# A nanobody against an Acidobacteriota twin-arginine signal domain protein

The starting design is a 123-residue nanobody that rests its three binding loops, CDR1, CDR2 and CDR3, on a mostly helical patch of its target. That target is a twin-arginine translocation signal domain-containing protein from Acidobacteriota, possibly represented here by one domain.

Target sequence: MNRRNYLKTMAVAGAATAAVGEAAGAPPIQLHVDLDVEAAKEKELVSNFQTIFKPTISKQPGFVEVKLMKLRKAMKGSAPANTSYRLLISFQTEEQRVTWVATADHQRVWPSIEKNLKGDKFSAVLFDLA

Starting nanobody: EVQLVESGGGLVQPGGSLTLSCAASGFDFKRYIMAWYRQAPGKKRELVAYILVDGSTNYMDSVKGRFTISRDNAKNSVYLQMNSLRAEDTAVYYCAKGDGFGSPRSDSDYNYWGQGTLVTVSS

Predicted starting complex, target first:
Amino acid sequence: MNRRNYLKTMAVAGAATAAVGEAAGAPPIQLHVDLDVEAAKEKELVSNFQTIFKPTISKQPGFVEVKLMKLRKAMKGSAPANTSYRLLISFQTEEQRVTWVATADHQRVWPSIEKNLKGDKFSAVLFDLA
Amino acid sequence: EVQLVESGGGLVQPGGSLTLSCAASGFDFKRYIMAWYRQAPGKKRELVAYILVDGSTNYMDSVKGRFTISRDNAKNSVYLQMNSLRAEDTAVYYCAKGDGFGSPRSDSDYNYWGQGTLVTVSS
Repeated sequence: MNRRNYLKTMAVAGAATAAVGEAAGAPPIQLHVDLDVEAAKEKELVSNFQTIFKPTISKQPGFVEVKLMKLRKAMKGSAPANTSYRLLISFQTEEQRVTWVATADHQRVWPSIEKNLKGDKFSAVLFDLA
Repeated sequence: EVQLVESGGGLVQPGGSLTLSCAASGFDFKRYIMAWYRQAPGKKRELVAYILVDGSTNYMDSVKGRFTISRDNAKNSVYLQMNSLRAEDTAVYYCAKGDGFGSPRSDSDYNYWGQGTLVTVSS
């Protein structure tokens, strides 16, 4: 079976790309972005995430998931410095995530998150899923 | 290793034109924001133009309508077409590669830089 006829088989399966990926493919990556949010802007942050950022990133090639999470408390050890929220971003590959950052869509919607931060600072770490 | 090599600078009269080129290697060029910066004698380095992966561009106000940034992903190259050149365009021009985070608004958003090419505009 050659690549030209692959689409018919994959279309019938619906999620055939995911199934093929599960069997042999690399697991997705996760970017954890620590946000130091101005307390007065928390409602605006959450609203902008739900109505502006999430709908846009969700359409991007390789998108897996995005979550905005509020730090509740440190359970053991110190909480991450300057972190009141964490933005979890997952793509199938790092190349797709890098591409997303470089798009006009990202440049249009990222400010809706960034403007809610103290001093426009954030930190980020990238994880491979083990 | 990431390398950015600028070329095309030189001496030109006011009203003239030059095309700057930047040959990139050592990274997946098509996935990164690319930019041109310039630094005139005694001044801070300033953003001239940047280009996104989808071809969208942004220019500093003083060069709008005169300069055009473009990219060729097949040749791993970014260009700056400079028309209607003025004395104040005299500077060393640098190519820069985006860092894969944030917005392309400051020097800190670019993690690799070329050595620069000198453009001199004088009669």

All structures and outcomes described here are computed predictions, and none comes from an experiment. Residues are numbered sequentially along each chain, not by an antibody scheme.

In CDR1, R31 lies against target E95 and hydrogen-bonds to its backbone and to target T99, while Y32 meets target V98 and I33 meets target A102. In CDR2, L52 rests on target A104 and Q107, and V53 touches target A102 and T103, sharing a backbone-to-backbone hydrogen bond with A102. In CDR3, the backbone of G100 hydrogen-bonds to target R97, and F101 reaches target L31 on a strand. Binder S103 hydrogen-bonds to target Q107, and binder P104 leans on the same residue.

Each new design is made from, and compared with, the best one so far, called the working design.

## The aromatic residues of CDR3 and CDR1

The first design carries F101→Y and ranks lower than the start. The binder's phenylalanine touches target L31, but with tyrosine the complex cannot be placed reliably. Tyrosine adds only a hydroxyl, so a reasonable inference is that a polar tip, or the extra length, suits this hydrophobic spot poorly.

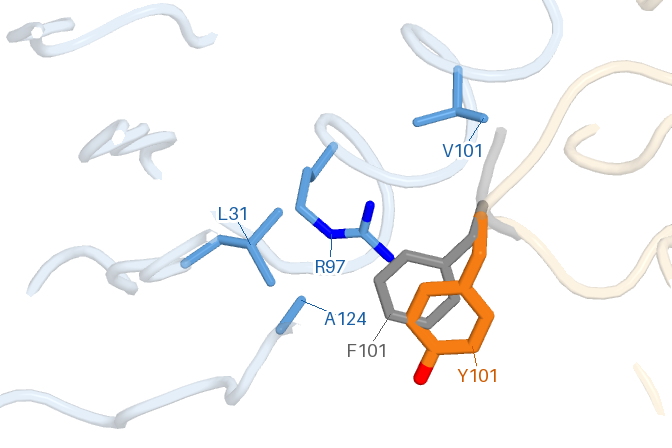
Binder F101→Y, laid onto the earlier pose, with the old side chain in gray, the new one in orange, and target L31, R97, V101 and A124 in blue. Only one of the repeated predictions is pictured each time, with dashes for its possible hydrogen bonds; the text follows the consensus of the predictions, so the two can differ.

With Y32→I, predicted affinity decreases. The binder's tyrosine lies against target V98, and the isoleucine version has no dependable pose to compare. Isoleucine is hydrophobic but shorter and branched, and it may not cover the valine as a broad ring does.

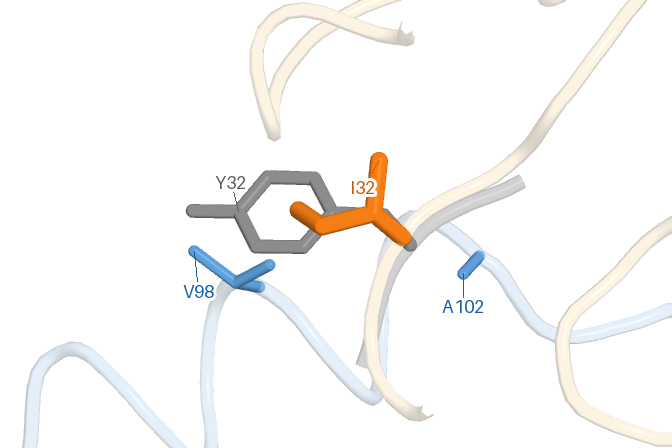
Binder Y32→I beside target V98 and A102.

## Across the three loops

Combining R31→Y, L52→A, D54→E and S103→Y is predicted to diminish binding. These substitutions replace the binder's hydrogen-bond partners for target E95, T99 and Q107, shorten the leucine over target A104 and Q107, and lengthen an aspartate that only grazes target A104. The new arrangement is uncertain, and the loss cannot be assigned to any one change.

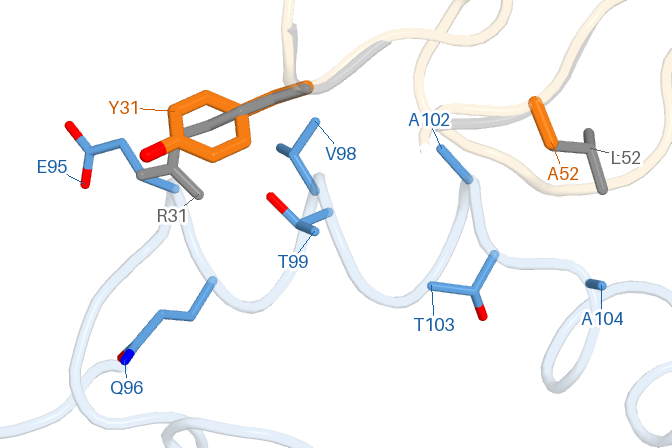
Binder R31→Y and L52→A, laid onto the earlier pose, near target E95, T99, A102 and A104.

The next design makes Y32→D, V53→F, F101→Y and S103→D, and it ranks far lower. The original side chains meet target V98, A102, T103, L31 and Q107, whereas their replacements yield no trustworthy complex. F101→Y is already unfavorable alone. Putting a charge beside target V98 may add to the cost, though this design does not separate the effects.

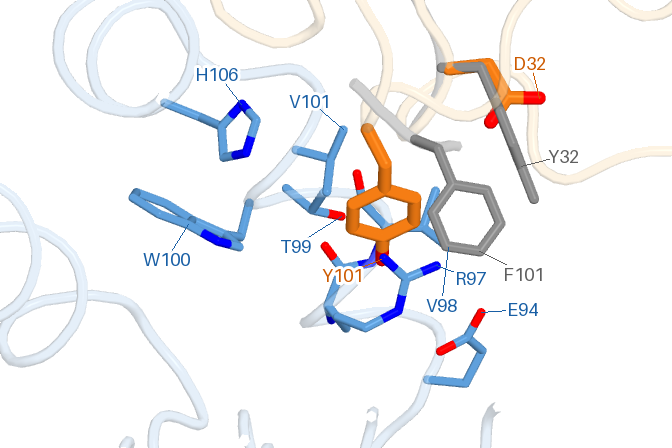
Binder F101→Y and Y32→D, laid onto the earlier pose, near target R97, V98, V101 and H106.

## CDR3 beside target Q107

S103→Q is predicted to be harmless, leaving the ranking about the same. The binder's serine hydrogen-bonds to target Q107, while the longer glutamine lies against target W110 instead. One contact may compensate for the other, or neither may matter much. The start remains the working design.

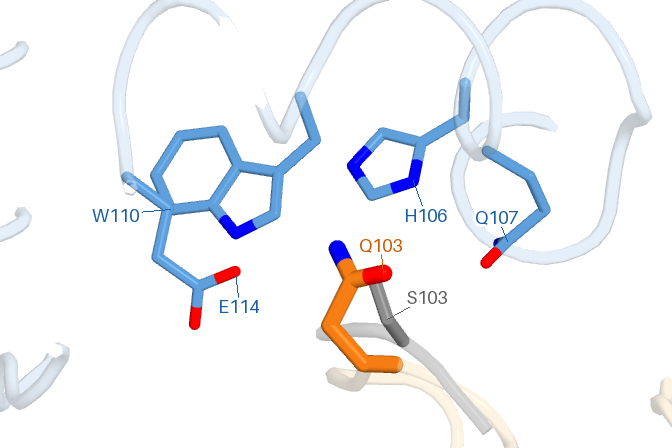
Binder S103→Q among target H106, Q107, W110 and E114.

For P104→A, the predicted effect is positive. The binder's proline rests against target Q107, whereas alanine forms a backbone hydrogen bond with it. Proline restricts the backbone and lacks an amide hydrogen, so replacing it plausibly lets the loop offer the glutamine a polar partner. This becomes the working design.

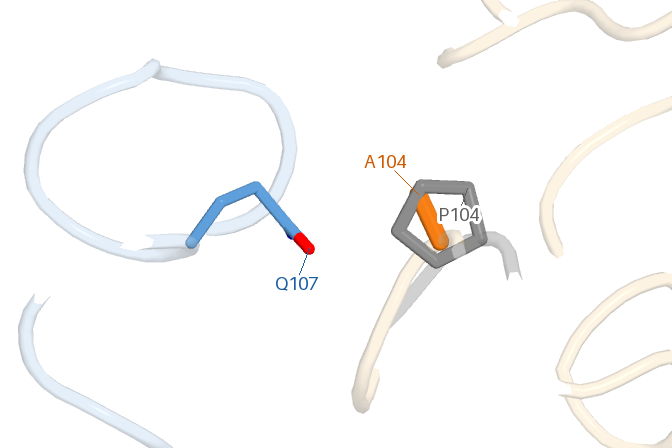
Binder P104→A next to target Q107.

## CDR2 over target A104 and Q107

Predicted affinity decreases sharply with L52→F. The binder's leucine touches target A104 and Q107, and phenylalanine keeps both while adding target T103. The contacts alone do not explain the drop. Perhaps the rigid ring fits awkwardly, since touching more residues need not mean fitting them better.

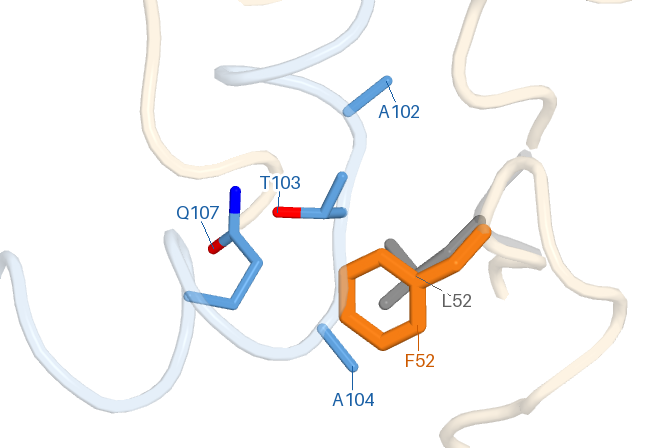
Binder L52→F with target A102, T103, A104 and Q107.

The design with L52→Q ranks far below the working design. Leucine's contacts with target A104 and Q107 give way to a complex too uncertain to interpret. Glutamine is similar in bulk but polar, which suggests that nonpolar character matters here as well as shape.

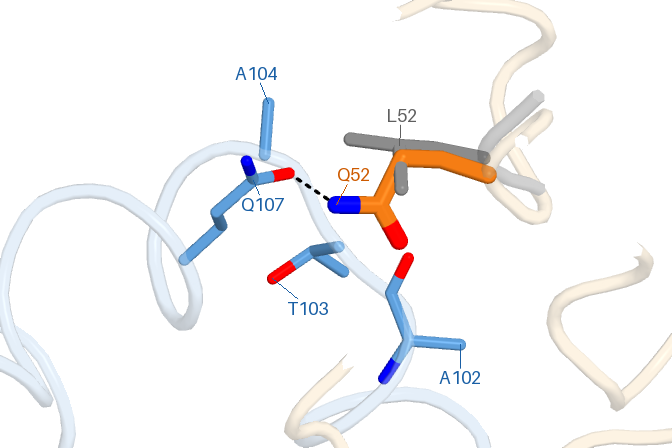
Binder L52→Q with target A102, T103, A104 and Q107.

## CDR1 at the helix and CDR3 at the strands

R31→H leaves predicted affinity essentially unchanged. Histidine loses the arginine's hydrogen bond to the backbone of target E95, but still touches that residue and still hydrogen-bonds to target T99. The lost bond therefore seems dispensable. The working design keeps its arginine.

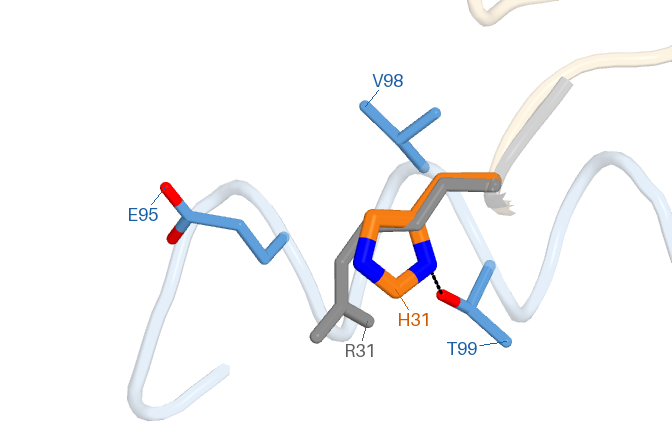
Binder R31→H beside target E95, V98 and T99.

Together, the binder substitutions R31→F, F101→W, G102→Y and A104→L are predicted to be very harmful. In the working design, binder F101 sits among target L31, V33, W110, F122 and A124, and the backbones of binder G102 and A104 hydrogen-bond to target Q107. The variant has no reliable pose. Larger side chains may crowd CDR3, and a phenylalanine side chain cannot keep the hydrogen bond to target T99, but neither explanation is tested alone.

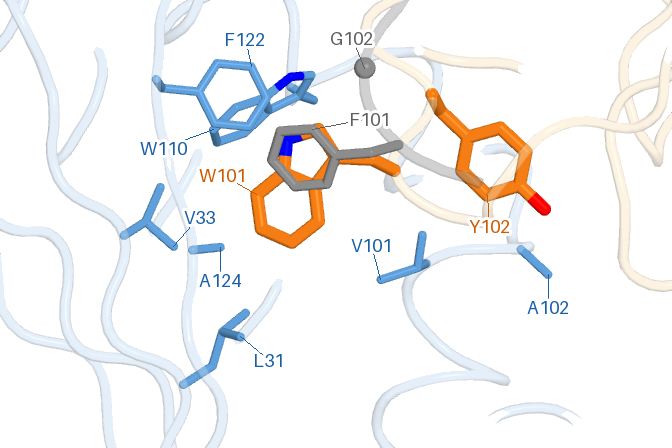
Binder F101→W and G102→Y near target L31, V33, W110, F122 and A124.

## The helix face around target T99

V53→I is predicted to boost binding greatly. In the working design, the binder's valine touches target A102 and shares a backbone hydrogen bond with it. Isoleucine preserves both interactions and also reaches target T99. It has the same branching next to the backbone and one more carbon, so it probably fills spare room without disturbing the loop. The working design now carries I53 alongside A104.

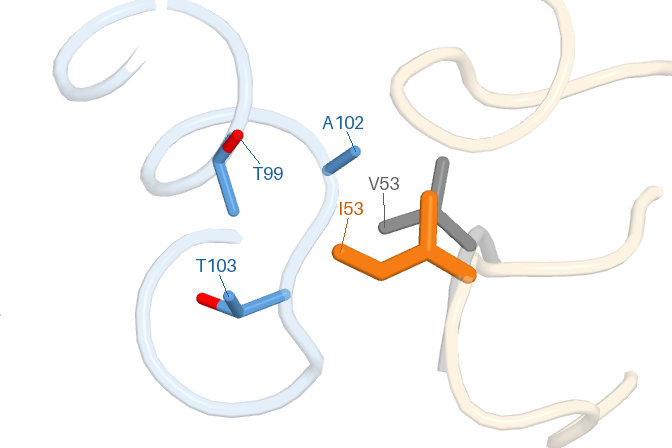
Binder V53→I against target T99, A102 and T103.

On this background, R31→Y has a strongly negative predicted effect. The binder's arginine touches target E95 and hydrogen-bonds to target T99. Tyrosine stays against E95 and hydrogen-bonds to it, but loses T99. Since histidine keeps the T99 bond and is tolerated on the earlier background, T99 may be the more valuable partner, although tyrosine's bulk could also matter.

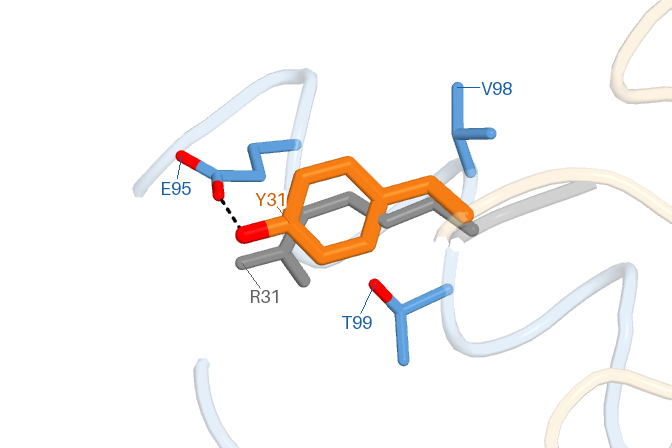
Binder R31→Y beside target E95, V98 and T99.

## CDR3 between the strands and target R97

A design with the binder substitutions T57→A, G98→N, F101→L and A104→P ranks higher. Binder positions 57 and 98 make no lasting contact with the target before or after. Leucine at 101 keeps target L31, F122 and A124 but loses V33, and the restored proline rests on target Q107 in place of alanine's backbone hydrogen bond.

Elsewhere, binder I33 loses a contact with target Q107, and binder D109 no longer sits close to target E114. Separating these negative charges may help, but the contacts do not clearly explain the gain, and no single substitution can take the credit. All four pass into the working design.

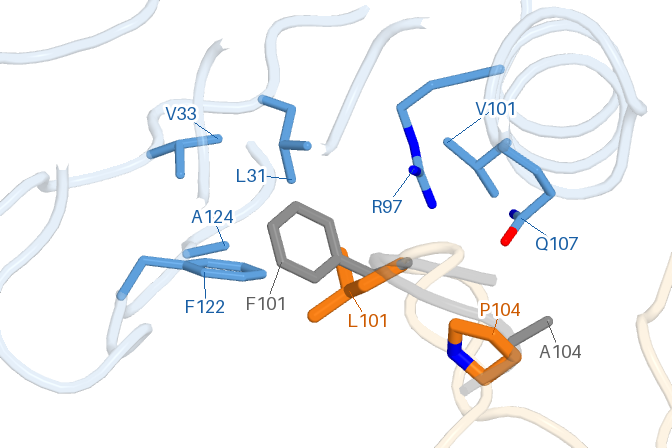
Binder F101→L and A104→P with target L31, V33, Q107, F122 and A124.

With G100→L, predicted affinity decreases steeply. The binder's glycine hydrogen-bonds through its backbone to target R97, and the leucine version cannot be positioned with confidence. Glycine takes little room and adopts backbone angles that other residues resist, and either property may be needed here.

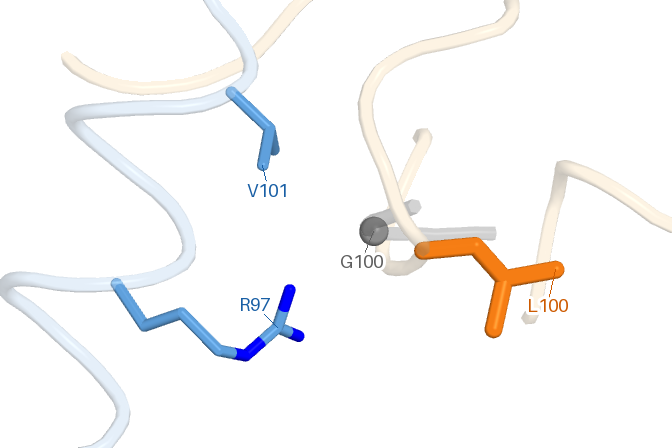
Binder G100→L near target R97 and V101.

G100→P is predicted to diminish binding severely. Proline retains the backbone hydrogen bond to target R97 and adds contacts with target V98 and V101, while binder R105 gains a salt bridge to target E114. These gains do not account for the result. Strain or crowding in the loop would fit both replacements of this glycine.

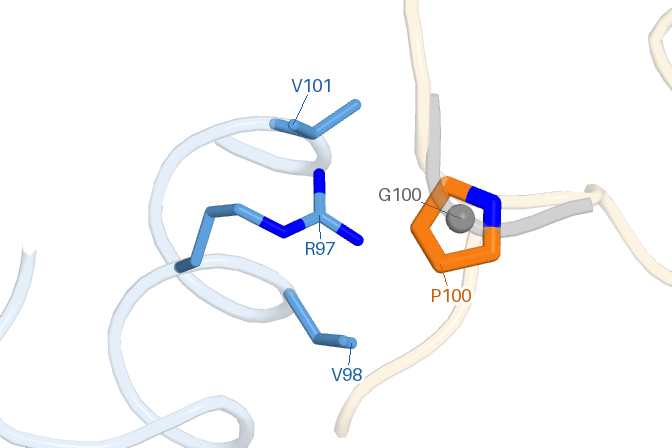
Binder G100→P near target R97, V98 and V101.

## CDR2 beside target T103 and Q107

The design carrying L52→H ranks much lower. Histidine keeps the leucine's contacts with target A104 and Q107, adds target T103, and hydrogen-bonds to Q107, so again the contacts leave the loss unexplained. Taken with phenylalanine and glutamine, it suggests that this site prefers a branched aliphatic side chain to a ring or a polar group.

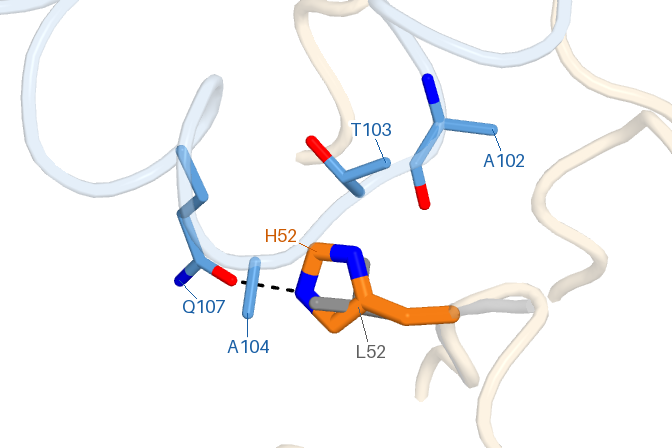
Binder L52→H with target A102, T103, A104 and Q107.

## The interface as a whole

The best design overall carries V53→I, T57→A, G98→N and F101→L, with binder position 104 back at its original proline. It ranks far higher than the start, and its interface is predicted with confidence.

Final nanobody: EVQLVESGGGLVQPGGSLTLSCAASGFDFKRYIMAWYRQAPGKKRELVAYILIDGSANYMDSVKGRFTISRDNAKNSVYLQMNSLRAEDTAVYYCAKNDGLGSPRSDSDYNYWGQGTLVTVSS

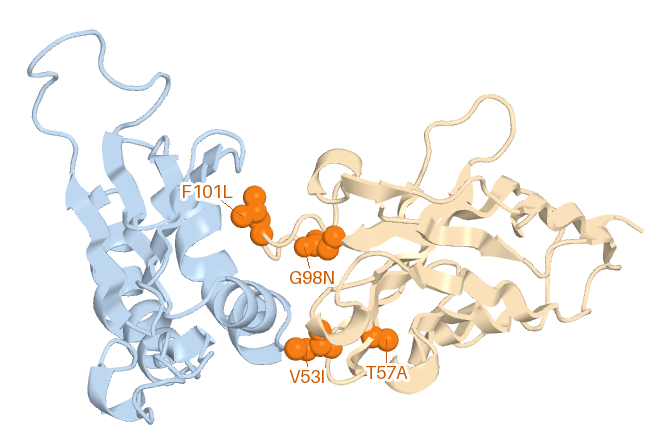
The whole final complex, with the target in pale blue, the binder in pale orange, and side chains that differ from the start as orange spheres.

Along the target's helical surface, the predictions favor closely fitted aliphatic side chains in CDR2. Isoleucine at binder position 53 gives the clearest single gain, covering target T99 and A102 while keeping its backbone hydrogen bond. Leucine at binder position 52 is preferred over every alternative tried against target A104 and Q107. In CDR1, the predictions favor arginine or histidine at 31, both of which hydrogen-bond to target T99, and tyrosine over isoleucine at 32 against target V98. Binder I33 touches target A102 but is never varied.

In CDR3, they favor glycine at 100 beside target R97, and a nonpolar residue at 101, leucine or phenylalanine, against target L31, F122 and A124. Target Q107 is engaged by the backbone of binder G102 and by a compact residue at binder position 104, where alanine ranks higher in the direct comparison although the best design has proline. Binder position 103 accepts serine or glutamine.

The predictions argue against rings or polar groups at binder position 52, tyrosine at 31 or 101, replacing G100, and enlarging several CDR3 residues at once. On this surface, they appear to reward a side chain that fits the existing loop shape more than one that simply adds contacts.